A phenylalanine set among the acidic side chains of a helix was the most distinctive residue of the site on the target, a glyoxalase superfamily protein from Bdellovibrio. The binder was an antibody Fv. All structures and effects on binding described here were computational predictions, and none was measured.

Target sequence: MTRSRIESLKTRAKLLQKSKAKNGEQIQLKDALNKIANLSGFENWRELKHTLEVNDLLINPRGRGPQTLPWFKSYAEALAFRDESNGILVPYQKDFFVADEDYLKALNLDAQDPDLLKVGRNWAEPKDKAAWERLLQRMTKES

Starting Fv: VH: EVQLVQSGAEVKKPGASVKVSCKASGYTFTFSYMHWVRQAPGQGLEWMGRIDLGNGVTNYAQKFQGRVTMTRDTSISTAYMELSRLRSDDTAVYYCARGYMEYWGQGTLVTVSS VL: QSVLTQPPSVSEAPRQRVTISCSGSSSKFESMGVHWYQQLPGKAPKLLIYYNNNRAAGVSDRFSGSKSGTSASLAISGLQSEDEADYYCAAYDPDTKTTVFGGGTKLTVL

Numbering runs sequentially along each chain and follows no antibody scheme. Binder residues are labelled heavy or light, and all others belong to the target. Each candidate was compared with the parent sequence, meaning the best design up to that point.

At the start, the helical phenylalanine, Phe81, lay against heavy Tyr100 and light His35, Tyr50 and Tyr51. Nearby, Asp83 formed a hydrogen bond with light Tyr92 and a salt bridge with light Lys97. The first heavy-chain loop, CDR-H1, reached across to a patch around Ile88, Glu101 and Leu104.

The first candidate carried heavy Gly99→Asn in CDR-H3, where the glycine had only grazed Glu84. It ranked higher and became the parent sequence. The asparagine rested against Ser85, probably filling space that glycine, with no side chain, had left empty. Heavy Phe31 also adjusted, gaining contact with Ala111 while losing Asp100 and a backbone hydrogen bond to Arg121.

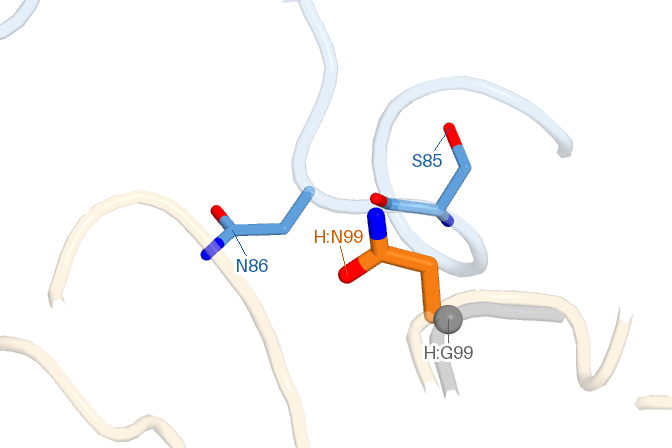
Heavy Gly99→Asn is shown near Ser85 and Asn86, with the old residue in gray, the new side chain in orange and target residues in blue. The close-ups each come from a single predicted structure, whose polar contacts are dashed; the text counts only contacts that most of the models share.

The second candidate combined heavy Tyr27→Trp in CDR-H1 with heavy Asn99→Asp. The tyrosine had made marginal contact with Glu101, and the asparagine had touched Ser85. Predicted affinity was essentially unchanged, and the parent sequence was kept. Each new side chain reproduced the contact of the old one, suggesting that a larger ring offered little at heavy position 27 and that the similarly shaped asparagine and aspartate both fitted beside Ser85.

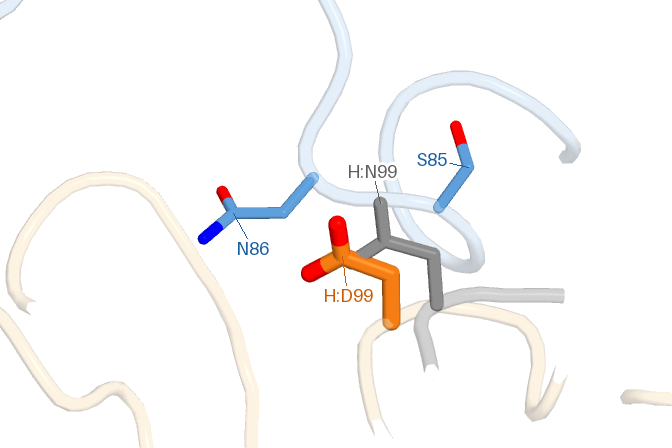
Heavy Asn99→Asp is shown with target Ser85 and Asn86.

Heavy Ser32→Tyr replaced a CDR-H1 serine that had brushed Asn86. This candidate scored level with the parent sequence and was set aside. The tyrosine formed a hydrogen bond to Glu101, and the backbone of heavy Phe31 bonded to Asn86 and Arg121. These additions brought no evident benefit, perhaps because polar groups must give up bonds to water in order to pair with each other.

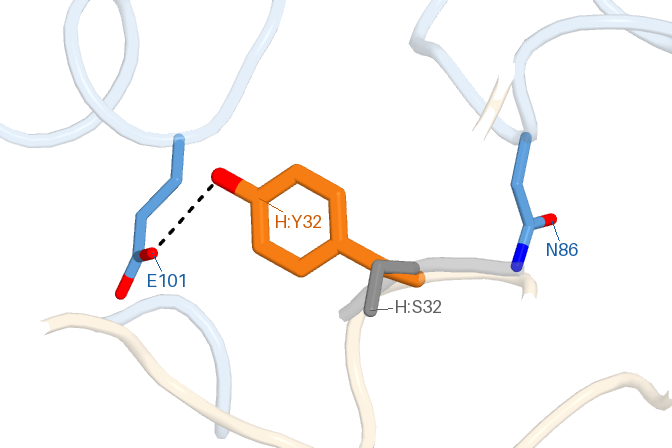
Heavy Ser32→Tyr is shown with target Asn86 and Glu101.

Heavy Phe31→Asp and heavy Ser32→Thr were tested together. The phenylalanine had nestled among Ile88, Glu101, Leu104, Ala111 and Arg121, while the serine had only skimmed Asn86. The candidate was predicted to bind far worse and was discarded. The aspartate made a salt bridge with Arg121 and a backbone hydrogen bond to Asn86, but the ring's packing was gone, and heavy Thr28 lost contact with Ala111 and Gln112. The threonine behaved much as serine had. Emptying a partly hydrophobic pocket was the likely cause, although the two changes were not separated.

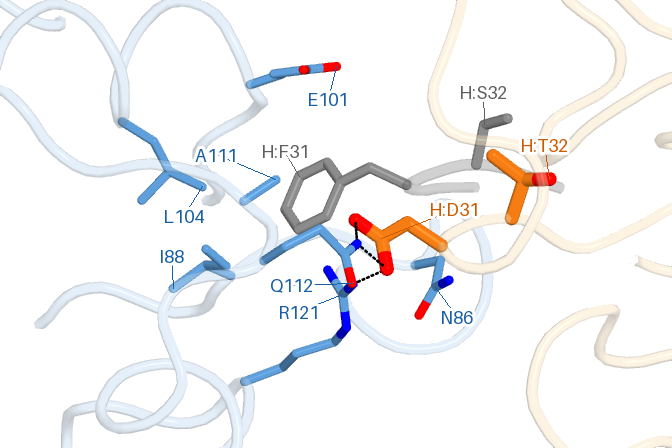
Heavy Phe31→Asp and heavy Ser32→Thr are shown with target Asn86, Ile88, Glu101, Leu104, Ala111, Gln112 and Arg121.

The next candidate paired heavy Tyr27→Arg with light Pro94→Val in CDR-L3. The tyrosine had been just within reach of Glu101, and the proline had lain against Ala80. Predicted affinity increased, and both changes entered the parent sequence. The arginine lay along Glu101 and formed a salt bridge with Asp102, though it also approached the positively charged Lys105. The valine touched both Ala80 and Asp83, and light Tyr50 gained a hydrogen bond to the Thr68 backbone. Charge pairing, broader packing against the helix or both could have produced the gain.

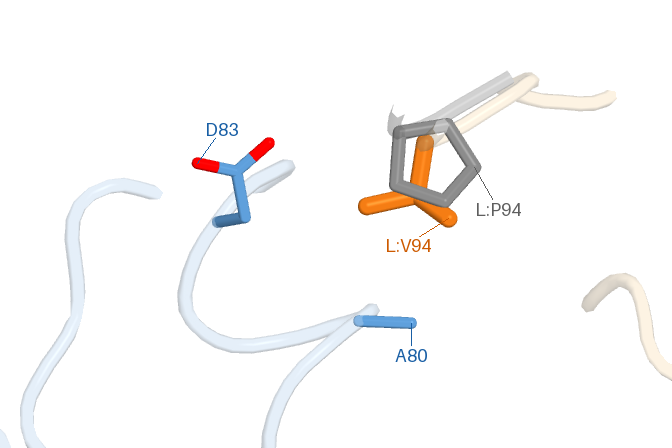
Light Pro94→Val is shown with target Ala80 and Asp83.

Light Ser31→Asp in CDR-L1 was then combined with light Tyr92→Ser in CDR-L3. The serine had scarcely reached Glu77, whereas the tyrosine had covered Asp83 and Glu84 and hydrogen-bonded to Asp83. The pair scored below the parent sequence and was dropped. Light Asp31 had no consistent target contact, and light Ser92 retained only Glu84. A salt bridge between heavy Arg50 and Asp83 also disappeared. The serine was plausibly too short to engage Asp83, but adding negative charge near Glu77 may have contributed.

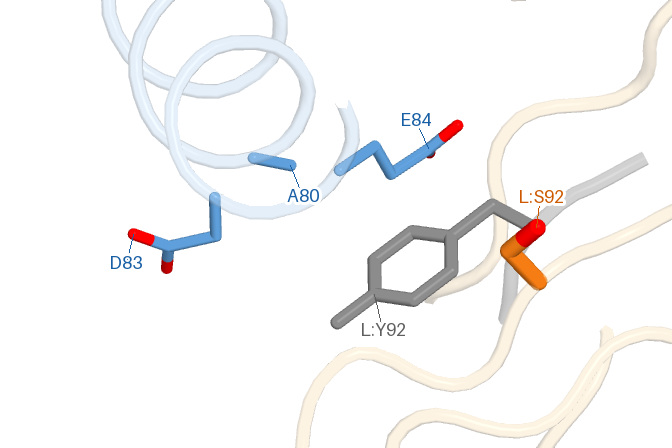
Light Tyr92→Ser is shown with target Ala80, Asp83 and Glu84.

Another candidate carried heavy Thr28→Ile and heavy Arg98→Trp. The CDR-H1 threonine had hydrogen-bonded to Glu101 through both backbone and side chain and had touched Ala111 and Gln112. The CDR-H3 arginine had only grazed Glu101. This candidate ranked lower, and neither change was kept. The isoleucine touched Glu101 without hydrogen bonding, and the tryptophan found no lasting partner on the target. Loss of a hydroxyl suited to the glutamate was a reasonable explanation, though removing a positive charge beside an acidic surface could also have mattered.

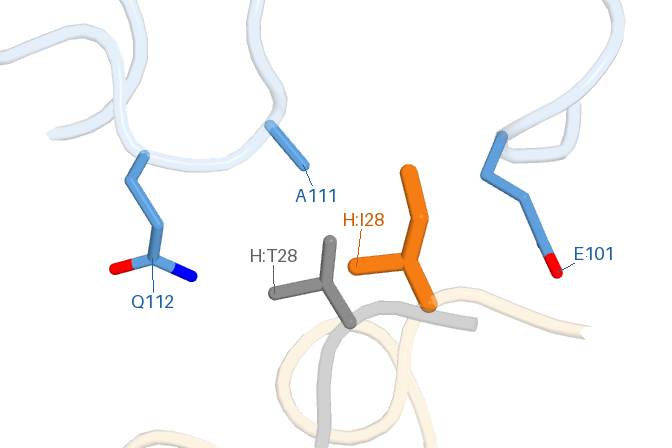
Heavy Thr28→Ile is shown with target Glu101, Ala111 and Gln112.

Light Tyr50→Phe removed the hydroxyl from a framework residue that had contacted Pro70 and hydrogen-bonded to the Thr68 backbone. Predicted affinity held steady, and the parent sequence retained tyrosine. The phenylalanine lost the hydrogen bond but stayed against Pro70, implying that the bond contributed little.

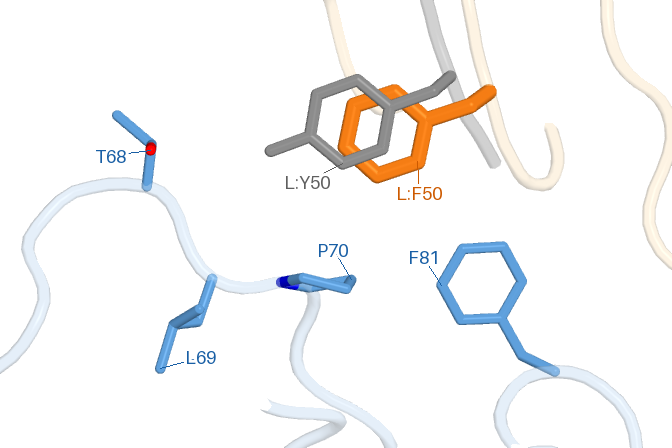
Light Tyr50→Phe is shown with target Thr68, Leu69, Pro70 and Phe81.

In CDR-H1, heavy Tyr33→Phe altered a residue that had bonded to the Asp83 backbone and lain across Glu84, Ser85 and Asn86. The candidate ranked about equal to the parent sequence and was not adopted. The ring kept its packing, while the hydrogen bond and the salt bridge from heavy Arg50 to Asp83 were lost. Neither polar contact therefore appeared essential.

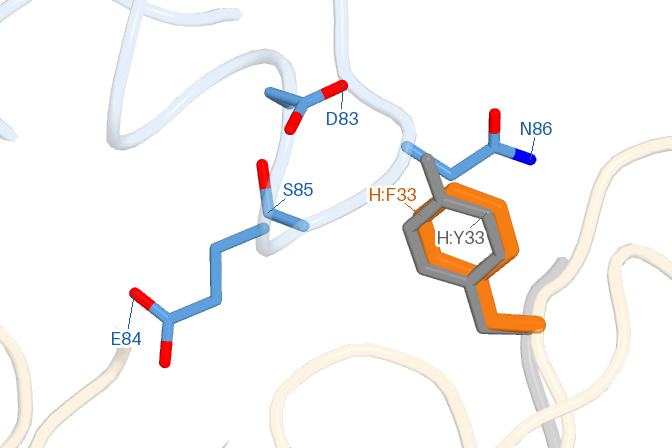
Heavy Tyr33→Phe is shown with target Asp83, Glu84, Ser85 and Asn86.

Light Asn54→Tyr changed a CDR-L2 residue that had made only glancing contact with Pro70. The candidate was predicted to bind better and became the parent sequence. The tyrosine settled against Thr68 and Pro70 and donated a hydrogen bond to the Trp71 backbone. The longer side chain probably closed a gap to this target loop, where proline offers a good surface for an aromatic ring.

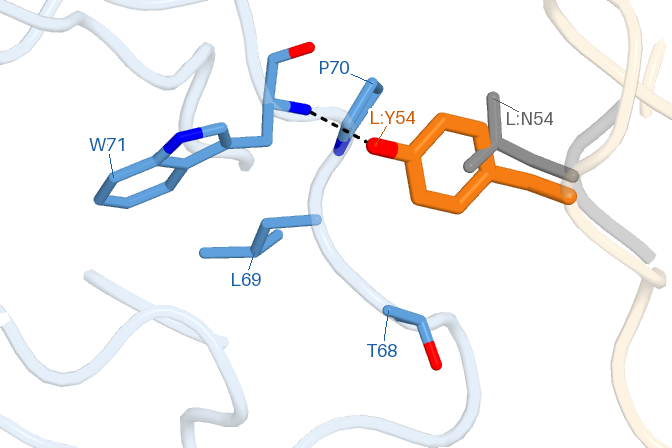
Light Asn54→Tyr is shown with target Thr68, Leu69, Pro70 and Trp71.

Heavy Phe31→Tyr was next tested alongside light Tyr92→Ser. The phenylalanine had occupied the pocket around Ile88 and Leu104, and the light-chain tyrosine had engaged Asp83 and Glu84. Predicted affinity decreased sharply, so the parent sequence stood. Heavy Tyr31 touched the same residues as phenylalanine had, but light Ser92 lost Asp83, the Fv shifted on the target, and heavy Thr28 lost its backbone bond to Glu101. The drop exceeded that of the earlier candidate containing light Ser92, hinting that the pocket accommodated the added hydroxyl poorly. The parent sequence and accompanying change differed, however, so this remained uncertain.

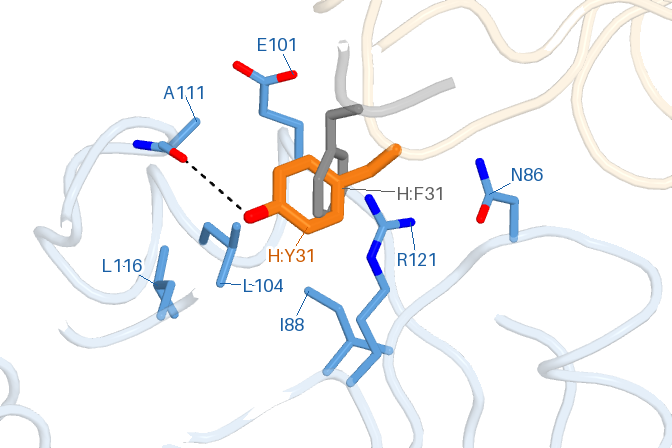
Heavy Phe31→Tyr is shown with target Asn86, Ile88, Glu101, Leu104, Ala111, Leu116 and Arg121.

Heavy Tyr100→Phe modified the CDR-H3 ring that had pressed against Phe81, Glu84 and Ser85 while hydrogen-bonding to Gln67. No clear difference in predicted affinity emerged, and the change was not carried forward. The phenylalanine preserved the packing without the bond to Gln67, which suggested that the hydroxyl was dispensable.

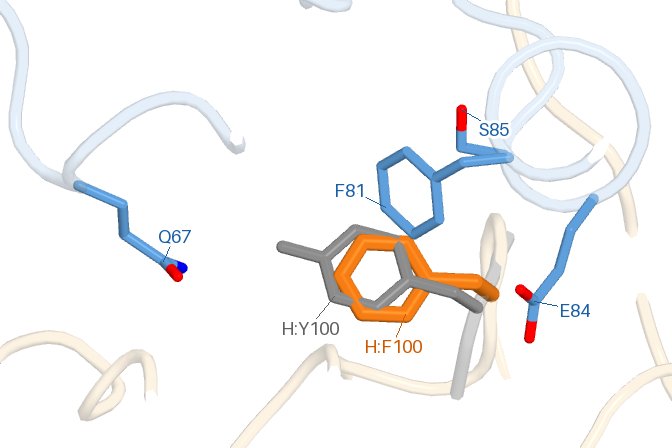
Heavy Tyr100→Phe is shown with target Gln67, Phe81, Glu84 and Ser85.

Light Tyr92→Met, made alone, replaced the ring that had spanned Asp83 and Glu84 and hydrogen-bonded to Asp83. This candidate scored far below the parent sequence and was rejected. The methionine touched only Glu84, heavy Arg50 lost its salt bridge to Asp83, and heavy Tyr100 lost contact with Glu84. Both methionine and serine thus failed to engage Asp83, pointing to a need for a ring that presents a hydroxyl to that carboxylate. The separate roles of ring and hydroxyl were not tested.

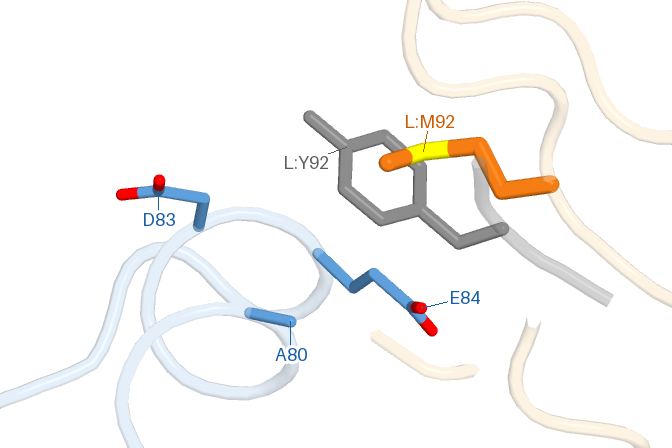
Light Tyr92→Met is shown with target Ala80, Asp83 and Glu84.

Light Lys97→Arg exchanged the CDR-L3 lysine that had formed a salt bridge with Asp83. The candidate was predicted to bind about as well as the parent sequence, which stayed in place. Arginine made the same salt bridge, so either positive side chain seemed adequate.

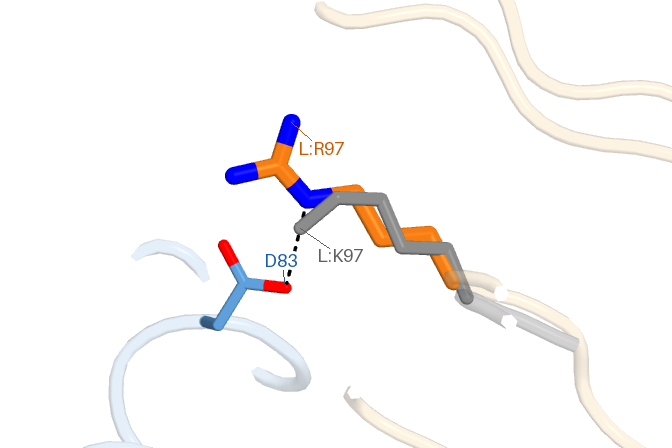
Light Lys97→Arg is shown with target Asp83.

Heavy Phe31→Lys replaced the ring lodged among Ile88, Glu101, Leu104, Ala111 and Arg121. It ranked much lower and was not retained. The lysine made only a backbone hydrogen bond to Asn86, and heavy Thr28 again lost Ala111 and Gln112. Because this change stood alone, it tied the loss to heavy position 31. Together with the aspartate result, it suggested that the pocket preferred a nonpolar ring to a charge of either sign.

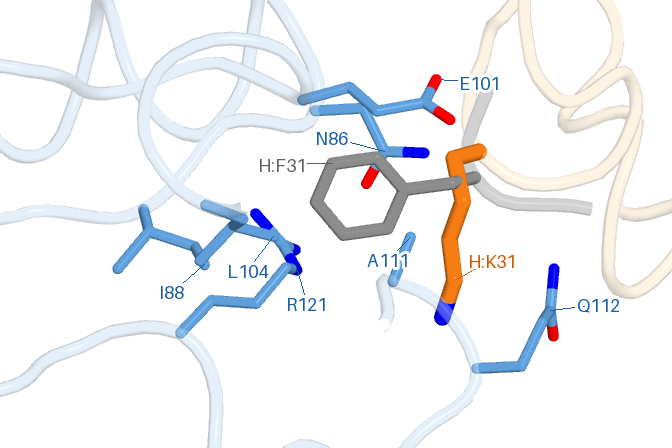
Heavy Phe31→Lys is shown with target Asn86, Ile88, Glu101, Leu104, Ala111, Gln112 and Arg121.

The best design overall carried heavy Tyr27→Arg, heavy Gly99→Asn, light Asn54→Tyr and light Pro94→Val. It ranked far higher than the starting Fv, and its interface was predicted with confidence.

Final Fv: VH: EVQLVQSGAEVKKPGASVKVSCKASGRTFTFSYMHWVRQAPGQGLEWMGRIDLGNGVTNYAQKFQGRVTMTRDTSISTAYMELSRLRSDDTAVYYCARNYMEYWGQGTLVTVSS VL: QSVLTQPPSVSEAPRQRVTISCSGSSSKFESMGVHWYQQLPGKAPKLLIYYNNYRAAGVSDRFSGSKSGTSASLAISGLQSEDEADYYCAAYDVDTKTTVFGGGTKLTVL

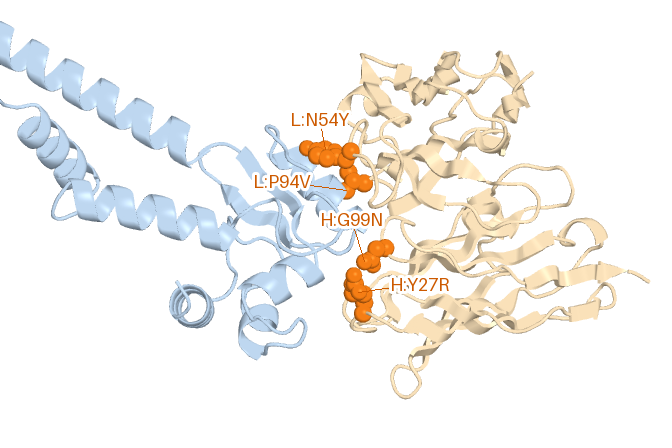
The final complex is shown with the target in pale blue, the binder in pale orange and the side chains that differ from the start as orange spheres.

Against this target, the predictions favored two anchors: a phenylalanine at heavy position 31, filling the pocket around Ile88, Leu104 and Ala111, and a tyrosine at light position 92, engaging Asp83 and Glu84. They also favored extending weak contacts, with tyrosine at light position 54 against the Pro70 loop and a compact polar side chain such as asparagine at heavy position 99 beside Ser85. Heavy Arg27 near Asp102 and light Val94 on the helix were favored as a pair, and the case for keeping heavy Thr28 bonded to Glu101 likewise rested on a paired change. Either tyrosine or phenylalanine served at heavy positions 33 and 100 and light position 50, as did lysine or arginine at light position 97. The predictions argued against a charged residue at heavy position 31, against serine or methionine at light position 92, and against assuming that an extra hydrogen bond would by itself improve a design.